# Side-chain replacements in a nanobody against ribosomal protein bL17

The target, bacterial large ribosomal subunit protein bL17, presents a mixed chemical problem. Aromatic and aliphatic side chains on its helices and strands lie among many lysines and arginines, so a binder must cover nonpolar surface while accommodating positive charge. Every structure and effect reported here comes from a computational prediction, not a measurement.

Target sequence: MEHHKKFRKFGRTADYRKAFVWNLTRSLLLHGRIKTTATRAKEIRSFAEKMITRAKRDTLANRRLMLEKFDAKTVKKLFSEIAPLYKERPGGYTRILKWGNRKNDAAAVSIIELVK

Starting nanobody sequence: QVQLVESGGGLAKPGGSLRLSCVATGTIAELIEMGWYRQAPGKDRELVAEILNARNAKYADSVKGRFTISRDDAKNAVYLQMSDLKSEDTAVYYCNIEGLIFEGGIADLKSYWGQGTRVTVSS

Co-folded model of the target and the binder:
Amino acid sequence: MEHHKKFRKFGRTADYRKAFVWNLTRSLLLHGRIKTTATRAKEIRSFAEKMITRAKRDTLANRRLMLEKFDAKTVKKLFSEIAPLYKERPGGYTRILKWGNRKNDAAAVSIIELVK
Amino acid sequence: QVQLVESGGGLAKPGGSLRLSCVATGTIAELIEMGWYRQAPGKDRELVAEILNARNAKYADSVKGRFTISRDDAKNAVYLQMSDLKSEDTAVYYCNIEGLIFEGGIADLKSYWGQGTRVTVSS
């Protein structure tokens, strides 16, 4: 028995934030373009680029890894439609476009989209 | 146009229970995050609970173990089950829903707030 029994992680902000970014990344893959804050767009870009790079190697192991985070429809789209578009590209599958600021809180707004 | 309709507030005795409901009307392409906030008289609005999915919910320390947040995406709804109510839980409770709306061919992440439902806990 582990003596560090209170080692259980509290609902840490970092874990919650990652789940939020995973949700938006799924939406980017499904919709091709998302408008959100500039900070969120940058976080989405990091996850999306890594996932597309991995999906370029279409193996059972890689499909299983993506199924831990995404539904079957999203995984199928990632491997069958999205990743093949970037077969000859080593990176840079997404683009962030500045859109301006929101009126009420002046937060910087950006669009993140799949290239091409 | 999206509107949030809250219900379930009212008067409760200490130790009692209430269940708050919040339903979004209108079309939201994808529901991302839902939550409950509260504002007691003379205080700032504070987070009570928020939820991404059944495995990812976050609670204010003051309500852990007593309140449970849940969501029903088929009904565009978020709920707050409040148990073991205390006088310090007296506040106006507001729901918040963040979702993607299609505008001009772009999925725009929007945040919506309800008008609030009053909860009073007193003897």

Numbering is sequential along each chain, with no antibody scheme applied. Initially, the nanobody's CDR1 and CDR2 loops meet the target's helical surface around Tyr16 and Phe20, while CDR3 forms backbone hydrogen bonds with a target strand at Lys35. A script chooses the replacements, and each design is compared with the working design, the best so far.

## Ala57Ile and Ala107Pro

Together, Ala57Ile and Ala107Pro are predicted to be helpful, and both enter the working design. In CDR2, Ala57 only grazes target Tyr16, and isoleucine makes no consistent contact. In CDR3, Pro107 keeps alanine's packing on target His31 and backbone hydrogen bond with Lys35, and adds packing on Ile34. Proline may also steady the loop, though neither replacement is tested alone.

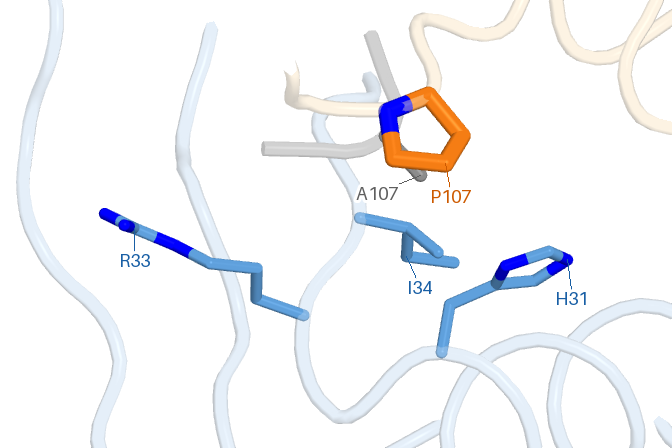
Ala107Pro beside target His31, Arg33 and Ile34, with the old side chain gray, the new one orange and target residues blue. In every panel, a dashed line is a polar contact in that particular model; the text follows the consensus of the predictions, so the two can differ.

## Glu98Val and Ile106Leu

With Glu98Val and Ile106Leu in CDR3, predicted affinity is about the same, and neither is kept. Valine packs on target Phe20, as glutamate does. Leu106 extends isoleucine's contacts with target Arg33 and Ile34 to Lys35 and Ile111, but binder Glu33 loses its salt bridge to target Arg12. The gains and losses may cancel.

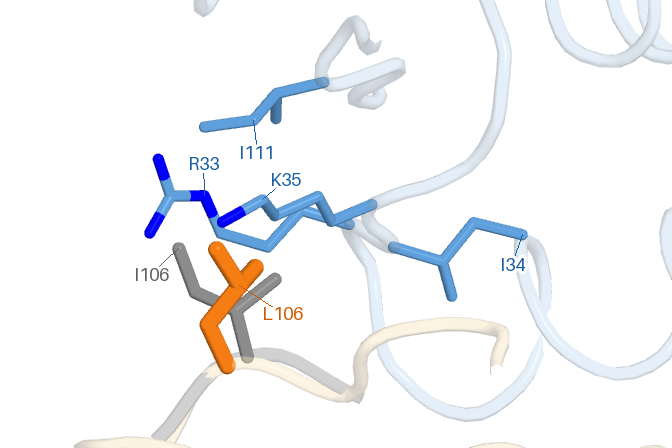
Ile106Leu with target Arg33, Ile34, Lys35 and Ile111.

## Asp108Asn

Asp108Asn is predicted to be harmless, and the working design stays as it is. The neutral amide still packs on target Lys35 but gives up aspartate's salt bridge to target Arg102. That ion pair appears dispensable.

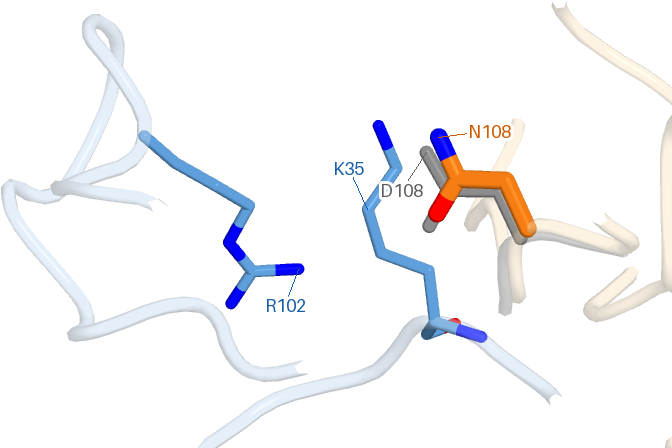
Asp108Asn with target Lys35 and Arg102.

## Ile106Leu, Pro107Ser, Leu109Ile and Lys110Asn

These four CDR3 replacements are strongly disfavored by the calculation and are dropped. No reliable complex emerges, so the new contacts are unknown. The original Pro107 and Leu109 both hydrogen-bond to the backbone of target Lys35. Flexible serine and β-branched isoleucine might disturb that pairing, but no single cause is isolated.

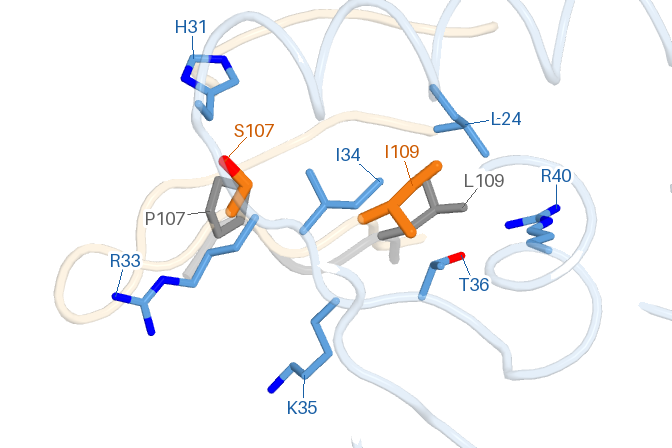
Leu109Ile and Pro107Ser among target Leu24, His31, Ile34, Lys35 and Thr36.

## Glu30Thr, Glu33Tyr, Ile51Met and Asn56Phe

This combination is a much poorer predicted binder and is set aside. In CDR1, Thr30 loses glutamate's salt bridge to target Arg26 and hydrogen bond to Ser27. Tyr33 hydrogen-bonds to target Arg12 but forfeits salt bridges to Lys9 and Arg12 and contacts with Tyr16 and Phe20. In CDR2, Met51 loses a marginal contact, and Phe56 shifts from target Tyr16 to Ala19 and Trp22. Removing two acids from a basic surface is a plausible cost.

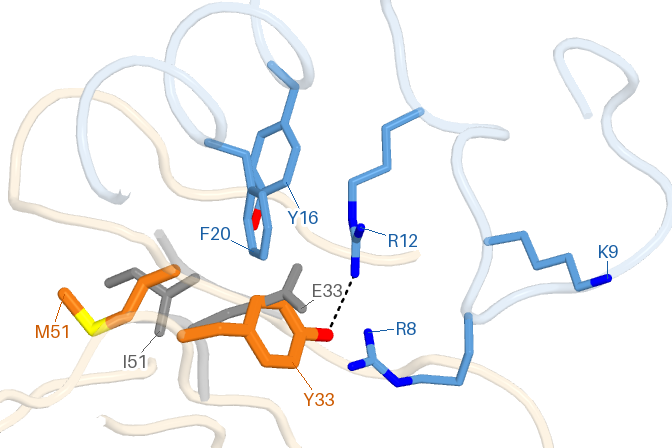
Glu33Tyr and Ile51Met near target Lys9, Arg12, Tyr16 and Phe20.

## Glu30Gln, Lys58Val, Asp108Asn and Lys110Tyr

The design with these replacements underperforms in silico and is not kept. Val58 in CDR2 gains packing on target Gly11 and Tyr16, and Tyr110 removes a positive charge near target Arg102. However, Gln30 loses the bonds to target Arg26 and Ser27, and two CDR3 contacts with target Phe20 disappear. Asn108 again lacks its salt bridge, but is neutral alone, so the cost probably lies elsewhere.

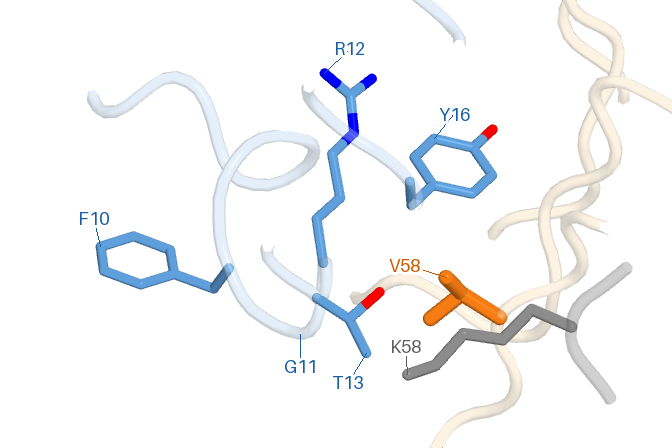
Lys58Val with target Phe10, Gly11, Arg12 and Tyr16.

## Leu52Arg

Predicted affinity is far lower with Leu52Arg, so leucine stays. This CDR2 residue packs on target Tyr16, Ala19 and Phe20, whereas the arginine variant has no dependable modelled pose. A long, charged side chain probably suits this nonpolar patch badly.

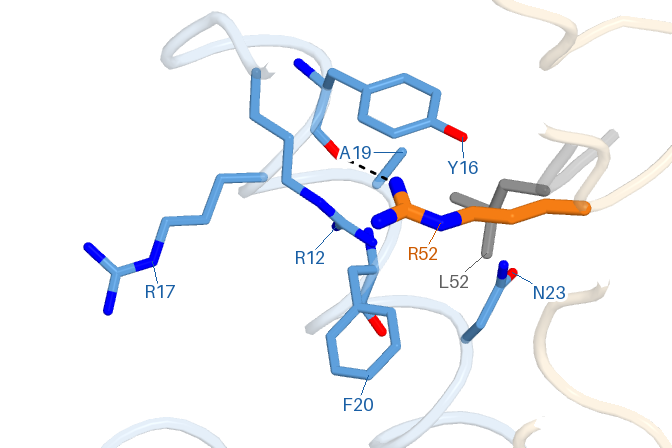
Leu52Arg with target Tyr16, Ala19, Phe20 and their neighbors.

## Leu109Trp

Leu109Trp makes little difference in silico and is not adopted. Tryptophan retains leucine's backbone hydrogen bonds and its packing on target Phe20, Leu24 and Thr36, and also reaches Arg40. Meanwhile, binder Ile32 loses contact with target Leu24. There seems to be room for a large ring, perhaps at some expense to neighbors.

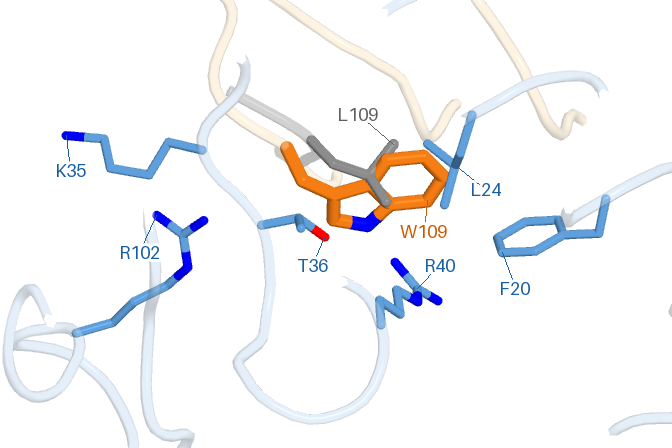
Leu109Trp with target Phe20, Leu24, Thr36 and Arg40.

## Asn96Trp

The calculation is indifferent to Asn96Trp, and asparagine remains. At the base of CDR3, it hydrogen-bonds to target Lys9, which tryptophan merely brushes. This bond seems to contribute little.

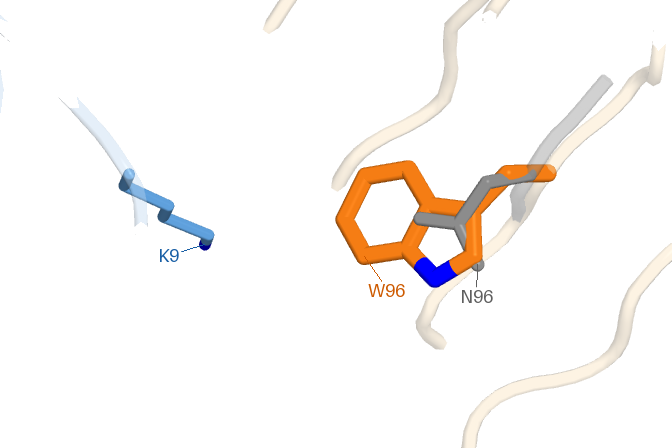
Asn96Trp beside target Lys9.

## Leu52Lys and Lys110Arg

Leu52Lys with Lys110Arg is predicted to be very harmful, and both are discarded. The model finds no convincing arrangement of the two chains. Arginine preserves the positive charge near target Arg102, while lysine introduces one where leucine covers target Tyr16, Ala19 and Phe20. By analogy with Leu52Arg, position 52 is the likelier cause.

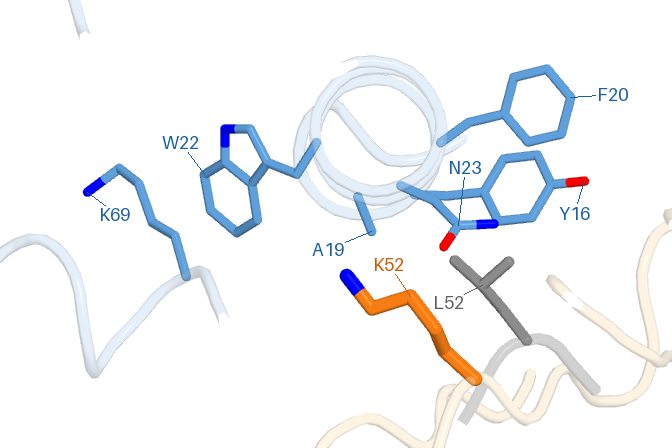
Leu52Lys with target Tyr16, Ala19, Phe20 and Asn23.

## Ile51Asp, Leu52Lys, Leu100Trp and Leu109Phe

This set underperforms severely in silico and is not carried forward. Its binding geometry is too uncertain to interpret. Ile51 has little target contact to lose, while Leu100 packs on target Ile34 and Leu109 on target Phe20, Leu24 and Thr36. The recurring Leu52Lys could account for the result, leaving the aspartate and the two aromatics unjudged.

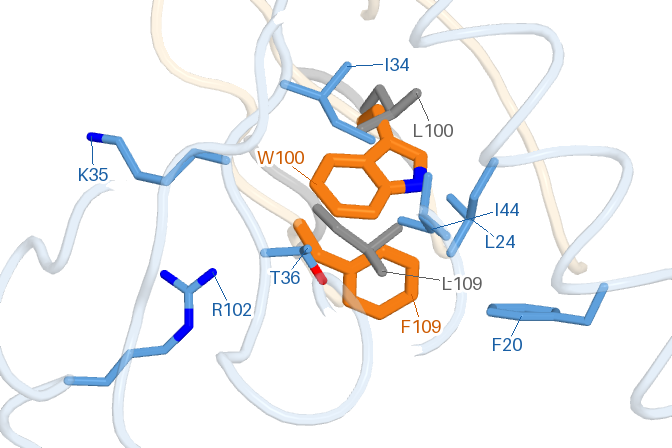
Leu109Phe and Leu100Trp, laid onto the working design's pose, near target Phe20, Leu24, Ile34 and Thr36.

## Glu33Phe and Pro107Leu

The calculation strongly disfavors Glu33Phe with Pro107Leu, and neither is retained. Phe33 packs on target Tyr16 but loses glutamate's hydrogen bond to it, the contact with Phe20 and the salt bridges to Lys9 and Arg12. Leu107 keeps its contacts with target His31 and Lys35 but leaves Ile34. Either set of losses could matter.

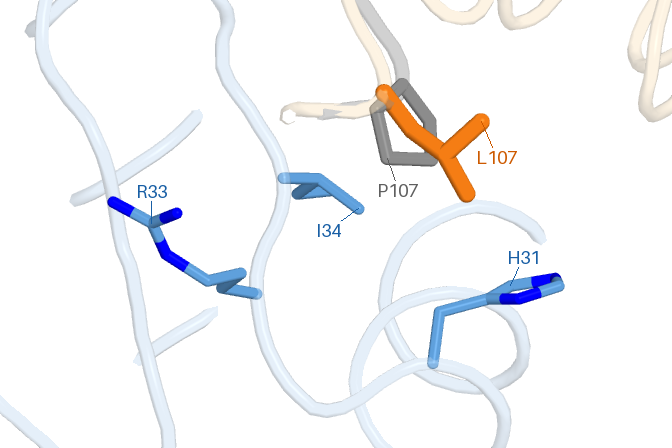
Pro107Leu with target His31, Arg33 and Ile34.

## Leu52Ala and Pro107Val

Leu52Ala and Pro107Val yield a far poorer predicted binder, so the working design stands. Alanine reaches target Tyr16 but no longer Ala19 or Phe20. Valine preserves proline's contacts, although nearby binder Leu100 loses its packing on target Ile34. An underfilled helical patch is one plausible cause, and a looser CDR3 is another.

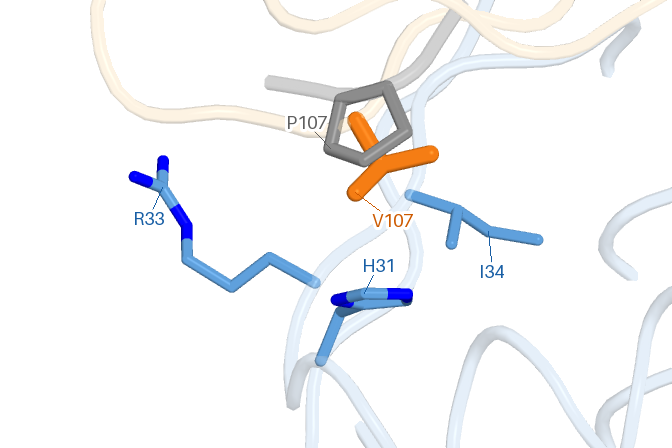
Pro107Val with target His31, Arg33 and Ile34.

## Ile51Lys and Leu109Thr

With Ile51Lys and Leu109Thr, predicted affinity is lower, and the pair is dropped. Lysine, like isoleucine, only skims target Tyr16. Thr109 keeps the backbone hydrogen bonds and adds a hydrogen bond to target Thr36, but loses Phe20 and Leu24. The polar gain probably fails to repay the lost nonpolar packing.

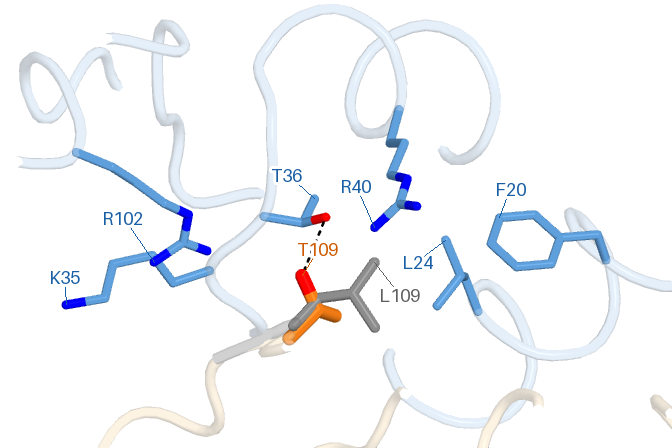
Leu109Thr with target Phe20, Leu24, Lys35 and Thr36.

## Asp108Arg

Asp108Arg is predicted to be highly harmful, and aspartate is kept. No credible pose results. Aspartate lies against target Lys35 and pairs with Arg102, so arginine would bring a third positive charge to that spot. Since asparagine is tolerated, repulsion or bulk explains this better than loss of the salt bridge.

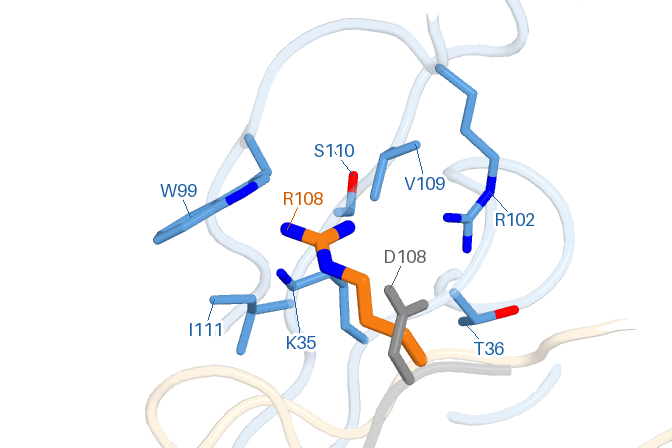
Asp108Arg, laid onto the working design's pose, near target Lys35 and Arg102.

## Leu100Phe

Leu100Phe outperforms the working design in silico and is carried forward. In CDR3, leucine packs only on target Ile34, whereas phenylalanine also reaches Leu24 and Ser27. The ring seems to fill space between helix and strand, outweighing lost contacts elsewhere, including those of binder Glu98 and Leu109 with target Phe20.

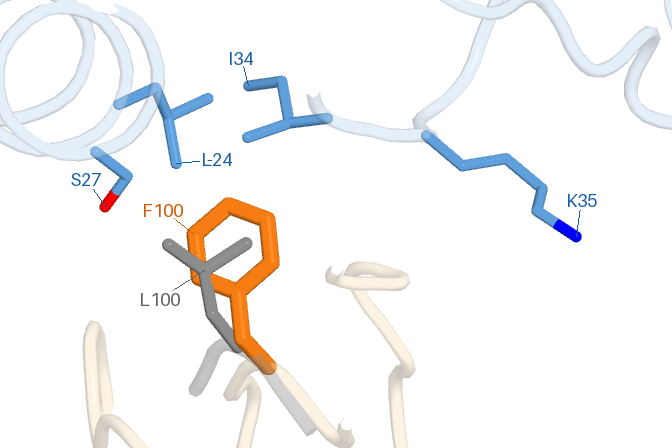
Leu100Phe with target Leu24, Ser27, Ile34 and Lys35.

## Asn56His

Asn56His is predicted to be harmless but brings no gain, so it is not kept. Both side chains pack on target Tyr16 and Ala19, consistent with an even exchange.

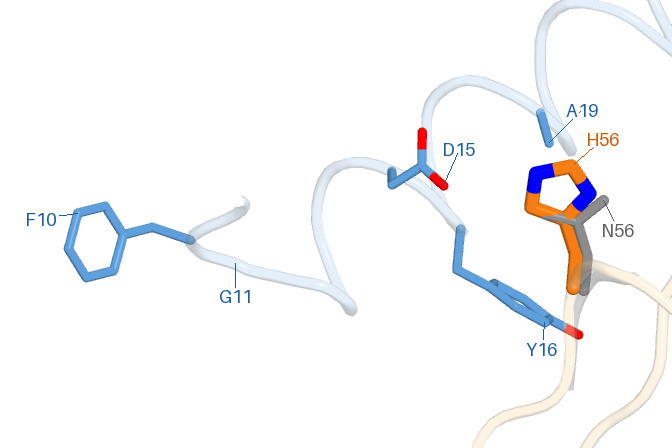
Asn56His with target Asp15, Tyr16 and Ala19.

## Glu33Phe, Ala54Val, Ile106Phe and Asp108Glu

Predicted affinity is much lower for this group, and it is discarded. Phe33 packs on target Arg12 and Tyr16 but loses the Tyr16 hydrogen bond and Phe20 contact. Val54 in CDR2 loses a faint contact with target Phe10. Phe106 adds target Lys35 and Ile111, and Glu108 moves its salt bridge from target Arg102 to Lys35. Every design with an aromatic at position 33 fares badly, which implicates that replacement without isolating it.

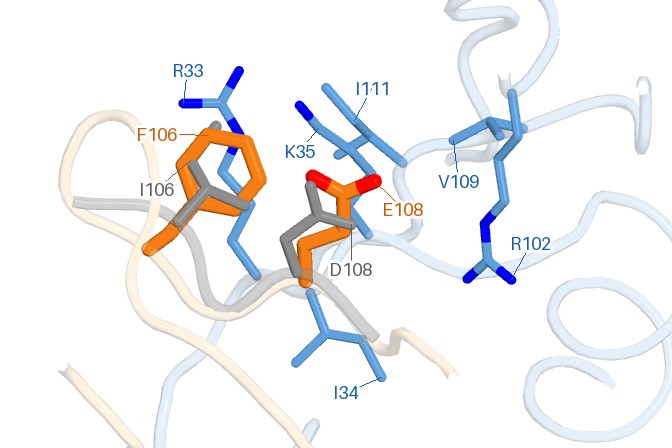
Ile106Phe and Asp108Glu with target Arg33, Ile34, Lys35, Arg102 and Ile111.

## Glu30Asp, Leu52Ile, Phe102Trp and Leu109Phe

This combination is favored by the calculation and becomes the working design. Asp30 keeps hydrogen bonds to target Ser27 and His31, Ile52 still covers target Tyr16, Ala19 and Phe20, and Trp102 in CDR3 still packs on target His31. Phe109 retains leucine's contacts and regains target Phe20. Each replacement preserves its position's chemical character, and fuller packing may explain the gain, but the credit cannot be divided.

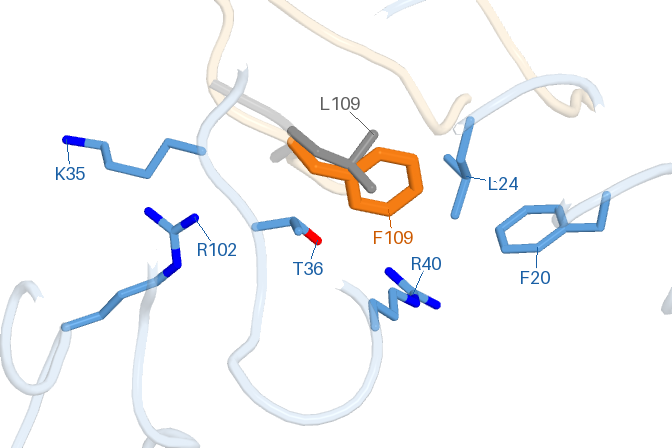
Leu109Phe with target Phe20, Leu24, Thr36 and Arg40.

## What the target asks of a binder

The best design overall carries Glu30Asp, Leu52Ile, Ala57Ile, Leu100Phe, Phe102Trp, Ala107Pro and Leu109Phe. It is a far better predicted binder than the starting nanobody, and its interface is modelled with confidence.

Final sequence: QVQLVESGGGLAKPGGSLRLSCVATGTIADLIEMGWYRQAPGKDRELVAEIINARNIKYADSVKGRFTISRDDAKNAVYLQMSDLKSEDTAVYYCNIEGFIWEGGIPDFKSYWGQGTRVTVSS

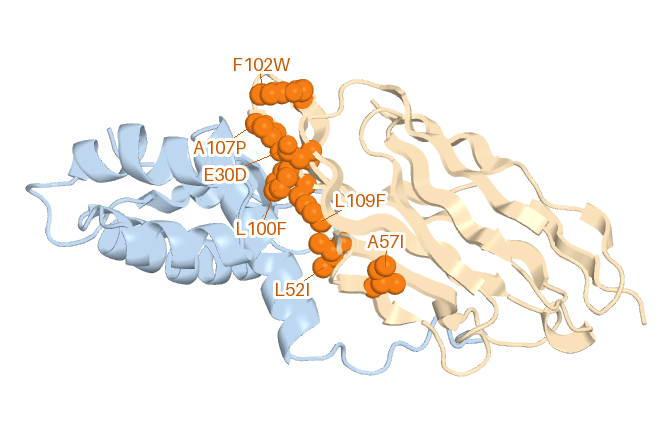
The final complex, with the target pale blue, the binder pale orange and side chains that differ from the start as orange spheres.

The predictions favor nonpolar packing across the target's helices and adjoining strand. Binder position 52 suits leucine or isoleucine against target Tyr16, Ala19 and Phe20. Phenylalanine at 100 spans target Leu24, Ser27 and Ile34, and is the only replacement predicted to help on its own. Position 109 suits leucine or an aromatic ring against target Leu24 and Thr36. Proline at 107 and an aromatic at 102 cover target His31, while the backbone at 107 and 109 pairs with target Lys35.

Around this core, the favored designs keep acids at binder positions 30 and 33, hydrogen-bonding to target Ser27 and Tyr16, and position 108 accepts aspartate or asparagine. The clearest features to avoid are positive side chains at 52 and 108. On evidence from combined replacements only, the predictions also disfavor aromatics at 33, small side chains at 52 or 109, and loss of Pro107.